Antibody Fv design against a DUF3830 domain-containing protein

The target is a DUF3830 domain-containing protein from unclassified candidate division NC10.

Target sequence: MPDRWIEVHYPELKITLTARLWVEMNPELCELFWNNLPIESVQSHTMSTGQGMYMPHRVVKLVKTNTMLITELPVGTLTFSTVDYKSITCFYGKVTEPLPVSPVARIREEDLEDLKRVGEAAWNANYFTHLPLRVIVRRKG

Starting heavy (HC) and light (LC) variable domains, each numbered sequentially: VH: EVQLVESGGGLVQPGGSLRLSCAASGFTISSEAMHWVRQAPGKGLEWVAGIQVYSDSTYYADSVKGRFTISADTSKNTAYLQMNSLRAEDTAVYYCARFDPIEPGNSTYWGQGTLVTVSS VL: DIQMTQSPSSLSASVGDRVTITCRASQDIIILLAWYQQKPGKAPKLLISWASYLQSGVPSRFSGSGSGTDFTLTISSLQPEDFATYYCQQLYTSARTFGQGTKVEIK

The two are predicted to dock like this:
């Protein structure tokens, strides 16, 4: 089965991150995610859970989901919640709570340095400038 | 090309100490988790210690807790294993490794190993 | 820590044989299991990720199956270069524990 790739694009930063869907871990959730792209949102940053980011979305559907603790996942893992918090999340560094999450994608290794820059920009946008940082999640190709 | 190169192994008496180094090239360890795995002569692989470099969280096998300390220096792109109070049963080849649970194959790398011998 | 138990500890086989090695996790690890091949004097080589995802360059005679707690590595037709020791490893938790290994020997 060929890999499915997505982009996470930040127009104001002129940064595009590329990620592979982790269909093997969460096939139904990845299918739901894929079928609802593109998602346009505003990039928010966590206050208390560490170096983490989230973006709200409007997809509401209960599907079978495998979870792992975020503290067991590498940086650059995208998670997709569709029931309680309707958000796409990603951690770019230190996390403070072992929260269960539902992974759907991993940002490729060569984009992890850009991911850190996005995280720092999101923190600044959320807590200092208060200028919204737009984000577009879309299929690649 | 990703490479992990271990160094610092050698002969040491029981109760002694050694520090192993794992120099990484082809990637930046600051976003990674790095691990040490050992293999005693004629025996299987034993996971020893891990560090999530991005969060400075450390994990140890019960057999080495309190005696071994894993660390990383991102400015040198190097992980370390400080081994104190060494015992004969610590004799092994020590591998540095990177294991990523999400990425297929090209995120799993091993060094060549460095031999630690603990004997009188 | 999650304990990984392999079976058998060793086996003898001939070229052309079908070989099956099992690995059991002490708790549910979903699909986060890797299989390695190791030859004497060398670092382990990754064969399979996520229980069944064959690595690039690994011959198609190797396959993996299972999820949850029970996993299987199969070599469909054993070749001379396949005589080695095989290990499973869980990647569900930060303590990346291994099975004790299965040595595959020439009959």
């Amino acid at each position: 089965m060929p890999d499915r790739w997505i982009e996470v694009h930040y127009p104001e930063l002129k940064i595009t991150l590329t990620a592979r869907l982790w269909v093997e871990m969460n096939p139904e959730l990845c299918e739901l995610f894929w079928n609802n792209l593109p998602i346009e949102s505003v990039q928010s940053h966590t206050m208390s859970t560490g170096q983490g980011m989230y973006m709200p979305h409007r997809v509401v559907k209960l599907v079978k989901t495998n979870t792992m603790l975020i503290t067991e996942l590498p940086v650059g893992t995208l998670t997709f919640s569709t029931v309680d918090y309707k958000s796409i999340t990603c951690f770019y560094g230190k996390v403070t709570e072992p929260l269960p999450v539902s992974p759907v994608a991993r940002i490729r290794e060569e984009d992890l340095e850009d991911l850190k820059r996005v995280g720092e920009a999101a923190w600044n946008a959320n807590y200092f400038t208060h200028l919204p940082l737009r984000v577009i999640v879309r299929r690649k190709g | 090309e990703v490479q992990l190169v271990e160094s610092g192994g050698g002969l040491v008496q029981p109760g002694g100490s050694l520090r192993l180094s794992c120099a990484a090239s082809g990637f930046t360890i600051s976003s990674e988790a790095m691990h040490w795995v050992r293999q005693a002569p004629g025996k299987g692989l034993e996971w020893v210690a891990g560090i999530q470099v991005y969060s400075d969280s450390t994990y140890y096998a019960d057999s080495v807790k309190g005696r071994f300390t894993i660390s990383a220096d991102t400015s040198k792109n190097t992980a370390y294993l400080q081994m104190n109070s060494l015992r004969a049963e610590d004799t092994a080849v020590y591998y540095c490794a990177r294991f990523d649970p999400i990425e297929p194959g090209n995120s799993t790398y091993w060094g060549q190993g460095t031999l630690v011998t603990v004997s009188s | 820590d999650i304990q990984m138990t392999q079976s058998p500890s060793s086996l003898s086989a001939s070229v052309g044989d079908r070989v099956t090695i099992t690995c059991r996790a002490s708790q549910d690890i979903i699909i986060l299991l890797a299989w390695y091949q190791q030859k004497p004097g060398k670092a382990p080589k990754l064969l399979i990720s996520w229980a069944s995802y064959l690595q690039s360059g690994v011959p198609s005679r190797f396959s993996g199956s299972g999820s949850g707690t029970d996993f299987t590595l199969t070599i469909s037709s054993l070749q001379p270069e396949d005589f080695a020791t095989y290990y499973c490893q869980q990647l569900y938790t930060s303590a990346r524990t291994f099975g004790q290994g299965t040595k595959v020997e020439i009959k």

Every structure here is a prediction, and every verdict on binding is computed from those structures rather than measured.

Round 1. HC p.Ser31Asp replaces a CDR-H1 serine that grazes target Val75 and Leu112, and LC p.Trp50Arg replaces a CDR-L2 tryptophan lying against target Arg20, Trp22 and Glu24. The modelled interface deteriorates sharply, so the starting design remains the reference. HC Asp31 forms a salt bridge with target Lys116, and LC Arg50 forms one with Glu24. However, the arginine loses Trp22 and brings positive charge close to Arg20, which may outweigh the new charge pairs.

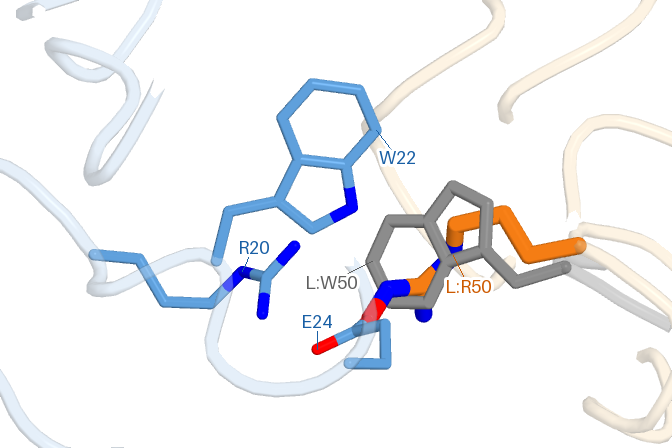
LC p.Trp50Arg beside target Arg20, Trp22 and Glu24, with the old side chain gray, the new one orange and target residues blue. These views use one predicted model apiece and draw its polar contacts as dashes; a bond that most other predictions lack is treated as absent in the text.

Round 2. HC p.Ser55Tyr alters a CDR-H2 contact with target Lys94, while LC p.Tyr53Asn alters a CDR-L2 residue that only brushes Arg20 and Glu24. This design is far less likely to bind, by the model, and is dropped. HC Tyr55 lies on target Val75 and Gly93, and the pose shifts: HC Gln52 loses its hydrogen bond to the Thr71 backbone, and CDR-H3 loses packing on Pro74 and Trp22. The added ring may be too bulky for the original pose.

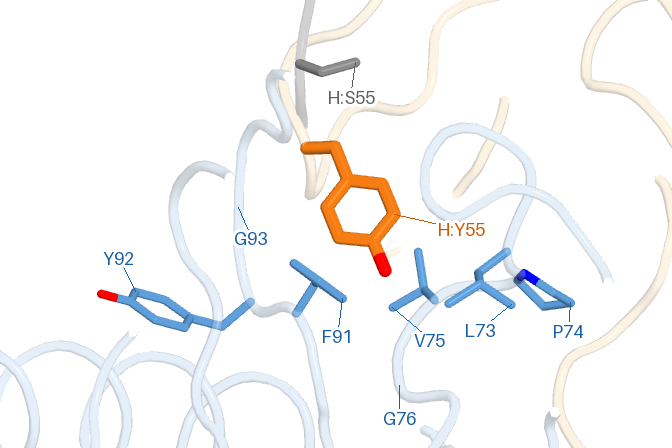
HC p.Ser55Tyr near target Val75, Gly93 and neighboring residues.

Round 3. The replacements are HC p.Tyr54Trp and LC p.Thr93Ile. The tyrosine, in CDR-H2, hydrogen-bonds to the backbone of target Leu73 and covers Val75 and Gly93; the threonine, in CDR-L3, hardly reaches Glu72. The modelled interface improves, and both enter the reference. HC Trp54 gives up the hydrogen bond but adds target Pro74 to its packing, while LC Ile93 rests against Glu72. Broader nonpolar contact plausibly helps, though either replacement could be responsible.

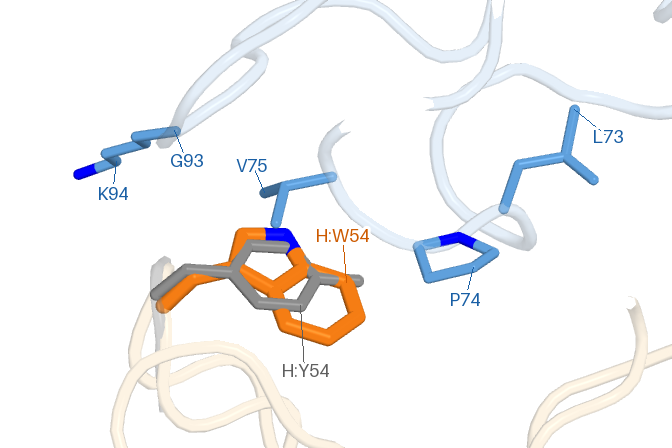
HC p.Tyr54Trp with target Leu73, Pro74, Val75, Gly93 and Lys94.

Round 4. HC p.Ser31Glu, at the edge of target Val75 and Leu112, accompanies HC p.Ile102Val, which shortens a CDR-H3 side chain set among Trp22, Leu73, Pro74, Thr77 and Arg106. Predicted binding is essentially unchanged, and the reference stands. HC Glu31 makes only glancing contact. HC Val102 loses target Leu73 and Thr77 but keeps the rest, which suggests that Trp22, Pro74 and Arg106 are the more important partners.

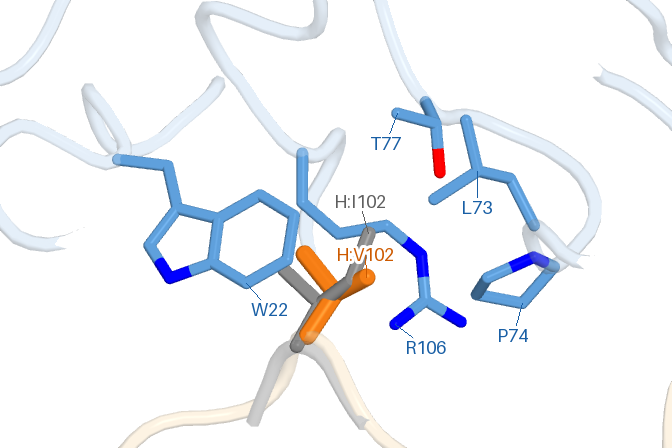
HC p.Ile102Val among target Trp22, Leu73, Pro74, Thr77 and Arg106.

Round 5. LC p.Ile30Phe enlarges a CDR-L1 residue touching target Met25 and Asn66, and LC p.Trp50Leu shrinks the one spanning Arg20, Trp22 and Glu24. The pair is computed to be strongly unfavorable and is discarded. LC Phe30 keeps the same partners, but LC Leu50 reaches only target Glu24. As in round 1, the Trp22 contact disappears and HC Ile102 leaves Thr77, hinting that this patch needs a broad ring rather than just a hydrophobic side chain.

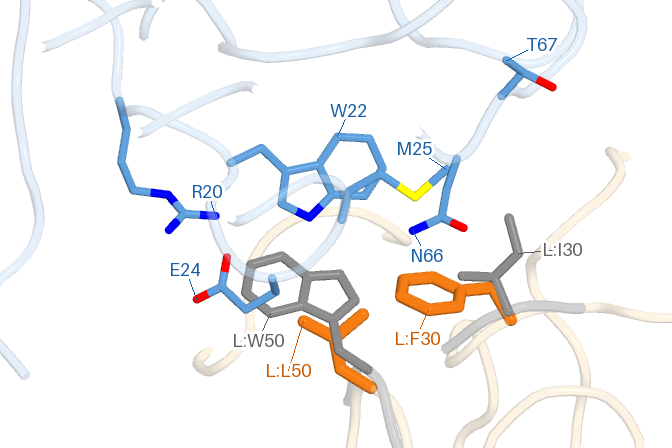
LC p.Ile30Phe and p.Trp50Leu near target Arg20, Trp22, Glu24, Met25 and Asn66.

Round 6. LC p.Ile30Leu, p.Leu32Phe and p.Ser94Ala are made together. LC Ile30 touches target Met25 and Asn66, LC Leu32 sits against Trp22 and Met68, and LC Ser94 hydrogen-bonds to Glu72 through both backbone and side chain. By the model, binding becomes much less likely, and none is kept. No reliable pose emerges, so contacts cannot explain the result. Crowding by phenylalanine and loss of the serine hydroxyl are possible causes.

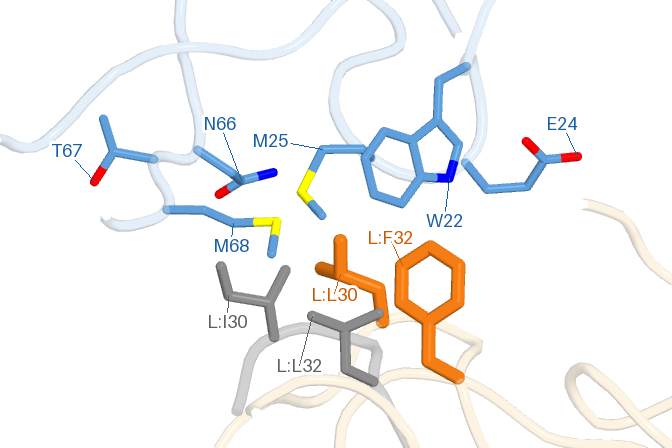
LC p.Leu32Phe and p.Ile30Leu, shown with target Trp22, Met25, Asn66 and Met68.

Round 7. HC p.Trp54Tyr restores the original residue where tryptophan covers target Pro74, Val75 and Gly93. With it come LC p.Ile31Val, at a CDR-L1 contact with Glu24 and Met25, and LC p.Tyr53Phe, on the fringe of Arg20 and Glu24. The modelled interface deteriorates badly, leaving the reference as it is. HC Tyr54 regains its bond to the target Leu73 backbone but packs only on Val75. LC Val31 barely reaches Glu24, LC Phe53 has no stable contact, and LC Trp50 loses Arg20. Thinner packing on both chains probably adds up.

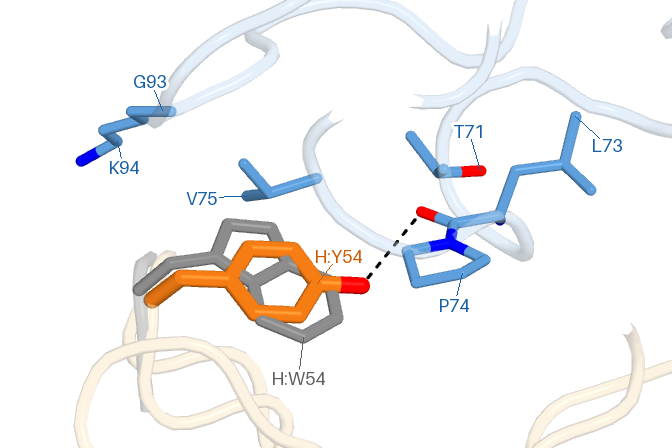
HC p.Trp54Tyr beside target Leu73, Pro74, Val75 and Gly93.

Round 8. HC p.Pro101Asn changes the CDR-H3 proline resting on target Pro74. LC p.Ile31Phe changes the contact with Glu24 and Met25, and LC p.Ser94Gln the serine bonded to Glu72. The combination is computed to be highly unfavorable and is set aside. HC Asn101 leaves target Pro74, LC Phe31 holds only Met25, and LC Gln94 retains just the backbone bond. The pose shifts, and CDR-H2 loses Gly93 and Lys94. With several anchors weakened at once, no single cause can be assigned.

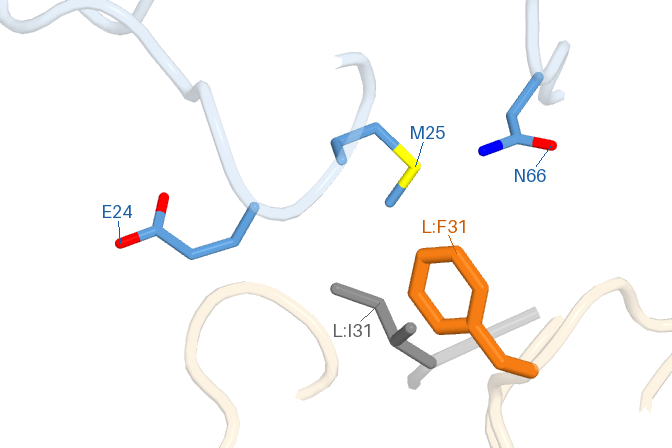
LC p.Ile31Phe with target Glu24, Met25 and Asn66.

Round 9. HC p.Glu32Pro removes a CDR-H1 negative charge close to target Glu109, and HC p.Pro101Val replaces the proline on Pro74. The result is less likely to bind, by the model, and is not retained. Both new residues make only marginal contact, and CDR-H2 loses its hold on target Thr71 and Lys94. Any relief of charge repulsion seems outweighed by lost packing, or by altered loop shapes as one proline is added and another removed.

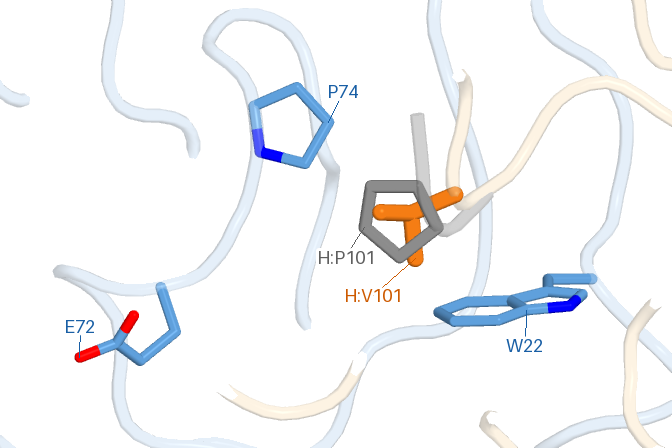
HC p.Pro101Val near target Trp22, Glu72 and Pro74.

Round 10. Within CDR-H2, HC p.Gln52Thr replaces the residue hydrogen-bonded to the target Thr71 backbone, and HC p.Ser55Tyr the one against Lys94. The modelled interface deteriorates, and the reference holds. HC Thr52 only skims target Val75, while HC Tyr55 bonds to the Leu73 backbone and packs on Leu73 and Val95. The pose moves, taking HC Trp54 off Pro74 and Gly93 and HC Ile102 off Trp22. The parallel with round 2 suggests that tyrosine at HC 55 displaces the binder.

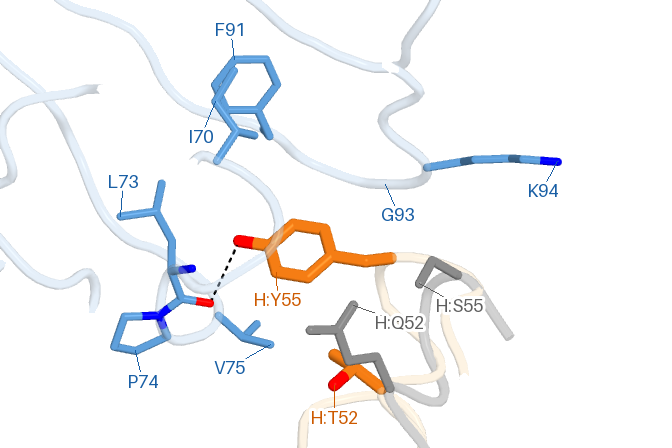
HC p.Ser55Tyr and p.Gln52Thr around target Leu73, Pro74, Val75, Gly93 and Lys94.

Round 11. HC p.Ser31Tyr, p.Pro101Ile and p.Ile102Phe are combined. The serine grazes target Val75 and Leu112, the proline meets Pro74, and the isoleucine contacts Trp22, Leu73, Pro74, Thr77 and Arg106. The model makes this design more likely to bind, and it becomes the reference. HC Tyr31 packs on the target helix at Leu112 and Glu113 and hydrogen-bonds to Glu113. HC Ile101 spans Trp22 and Pro74, while HC Phe102 keeps the old partners except Leu73 and adds a backbone hydrogen bond to Arg20. These gains apparently outweigh losing the salt bridges from HC Asp100 and Glu103 to target Arg106, though the credit cannot be divided.

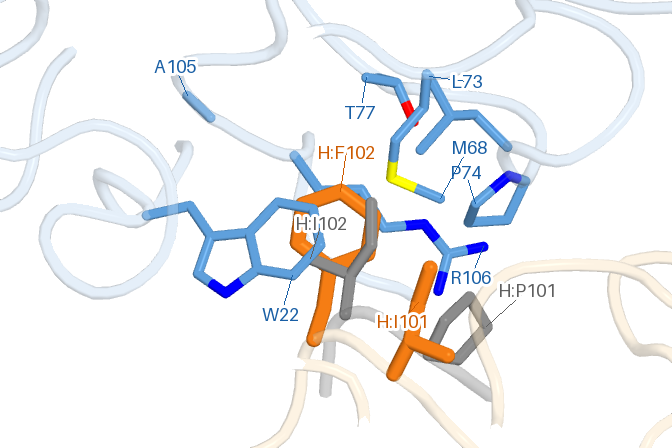
HC p.Ile102Phe and p.Pro101Ile with target Trp22, Pro74, Thr77 and Arg106.

Round 12. HC p.Ser55Asn alters the contact with target Lys94. LC p.Tyr92Arg replaces a CDR-L3 ring that packs on Met68 and hydrogen-bonds to the Thr67 backbone. The computed outcome is neutral, and neither is adopted. HC Asn55 bonds to the target Val95 backbone, and LC Arg92 preserves the Thr67 bond without the Met68 packing. Both positions seem tolerant of these polar alternatives, although a gain could be masking a loss.

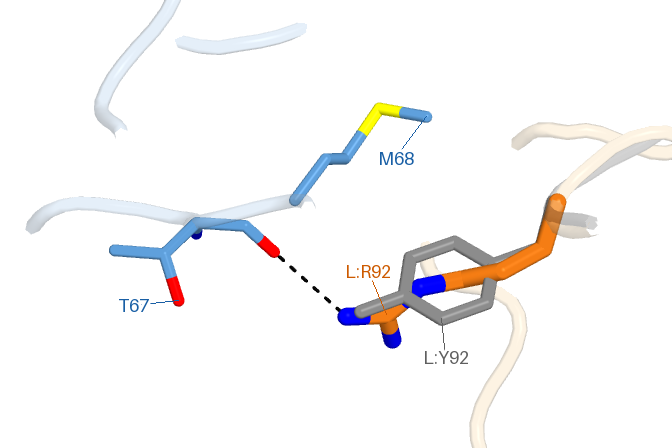
LC p.Tyr92Arg beside target Thr67 and Met68.

Round 13. LC p.Leu32Gly removes a side chain now touching target Trp22, Met25 and Met68, while LC p.Ser94Asp replaces the serine bonded to Glu72. Binding is far less likely, by the model, and both are rejected. LC Gly32 has no lasting contact, and HC Ile101 also loses target Trp22. LC Asp94 keeps the backbone bond but sets a negative charge beside Glu72. An unfilled hydrophobic patch and charge repulsion are both credible causes.

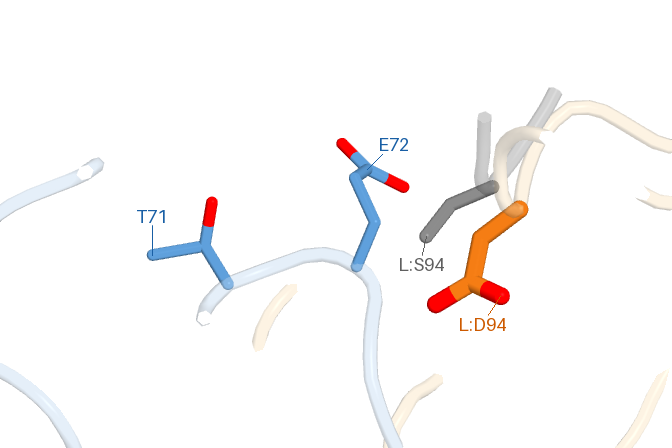
LC p.Ser94Asp next to target Thr71 and Glu72.

Round 14. HC p.Glu32Tyr replaces the acid near target Glu109, alongside HC p.Ser57Ile at a CDR-H2 position with no consistent contact. The modelled interface holds level, so the reference is unchanged. HC Ile57 just brushes target Val95. HC Tyr32 packs on Glu109 and hydrogen-bonds to it, but HC Arg98 loses its salt bridge to that residue, so the effects may cancel.

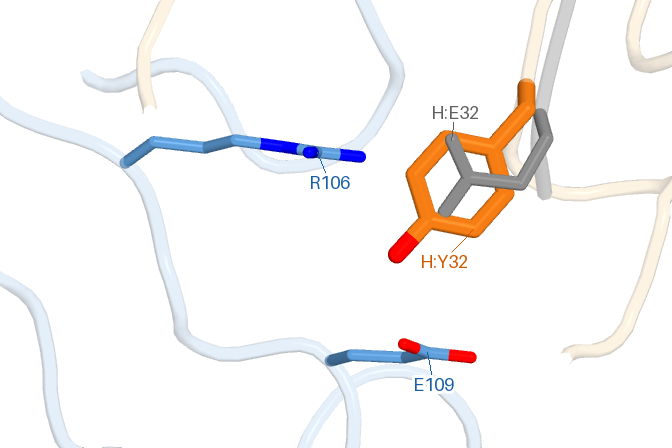
HC p.Glu32Tyr with target Arg106 and Glu109.

Round 15. HC p.Glu32Tyr, again facing target Glu109, is paired with LC p.Ala95Pro, at a CDR-L3 residue lacking steady contact. The design is about as likely to bind, by the model, and is not carried forward. HC Tyr32 again engages target Glu109 while the HC Arg98 salt bridge disappears, supporting the idea of an even trade. LC Pro95 stays clear of the target. HC Tyr59 and LC Arg96 gain bonds to the backbone of target Thr71 and Glu72, respectively, but LC Ile31 loses Met25.

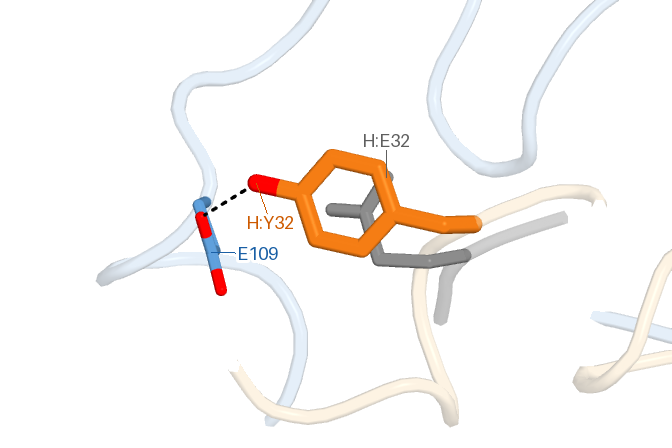
HC p.Glu32Tyr facing target Glu109.

Round 16. HC p.Trp54Val shrinks the residue covering target Pro74, Val75 and Gly93, and HC p.Tyr59Ser shrinks one that lightly touches Thr71. The computed effect is negligible, and the reference stays. HC Val54 still packs on target Val75 and Gly93, while HC Ser59 makes no steady contact. HC Gln52 moves its backbone partner from Thr71 to Leu73, and HC Tyr31 and Glu32 engage Arg106. These adjustments may compensate, so a large ring at HC 54 appears dispensable in this setting.

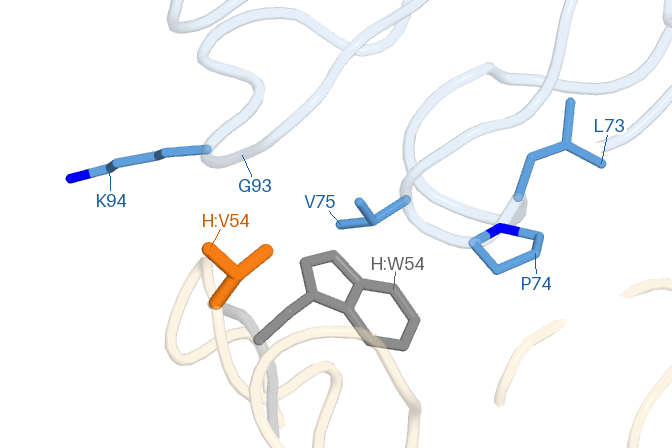
HC p.Trp54Val with target Leu73, Pro74, Val75, Gly93 and Lys94.

The best design is that of round 11, which has a confidently predicted interface and is more likely to bind than the start, by the model. It carries HC p.Ser31Tyr, p.Tyr54Trp, p.Pro101Ile and p.Ile102Phe, plus LC p.Thr93Ile.

Final sequences: VH: EVQLVESGGGLVQPGGSLRLSCAASGFTISYEAMHWVRQAPGKGLEWVAGIQVWSDSTYYADSVKGRFTISADTSKNTAYLQMNSLRAEDTAVYYCARFDIFEPGNSTYWGQGTLVTVSS VL: DIQMTQSPSSLSASVGDRVTITCRASQDIIILLAWYQQKPGKAPKLLISWASYLQSGVPSRFSGSGSGTDFTLTISSLQPEDFATYYCQQLYISARTFGQGTKVEIK

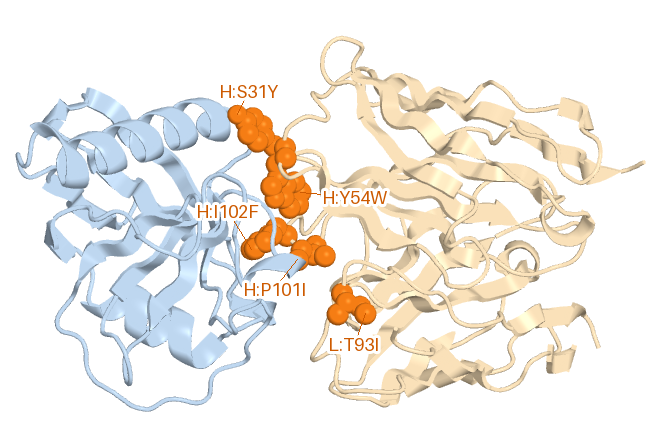
The whole final complex, with the target pale blue, the binder pale orange and side chains that differ from the start as orange spheres.

The predictions favor nonpolar coverage of target Trp22, Met25, Met68 and Pro74, supplied by HC Ile101 and Phe102 and by LC Ile30, Ile31, Leu32 and Trp50. HC 54 suits tryptophan or valine over target Val75 and Gly93, and HC Tyr31 suits the helix at Leu112 and Glu113. Target Glu72 is best served by a small, neutral hydrogen-bonding residue, LC Ser94, with LC Ile93 packed alongside. HC Gln52 supplies a bond to the target backbone, and target Glu109 accepts either the HC Arg98 salt bridge or a tyrosine at HC 32.

Since replacements always come in groups, the cautions are inferences. The predictions disfavor tyrosine at HC 55, residues at HC 101 that lose target Pro74, resizing LC Ile31 or Leu32, and replacing LC Trp50 or Ser94. They also argue against like charges beside target Arg20 or Glu72, and against giving up packing to gain a salt bridge.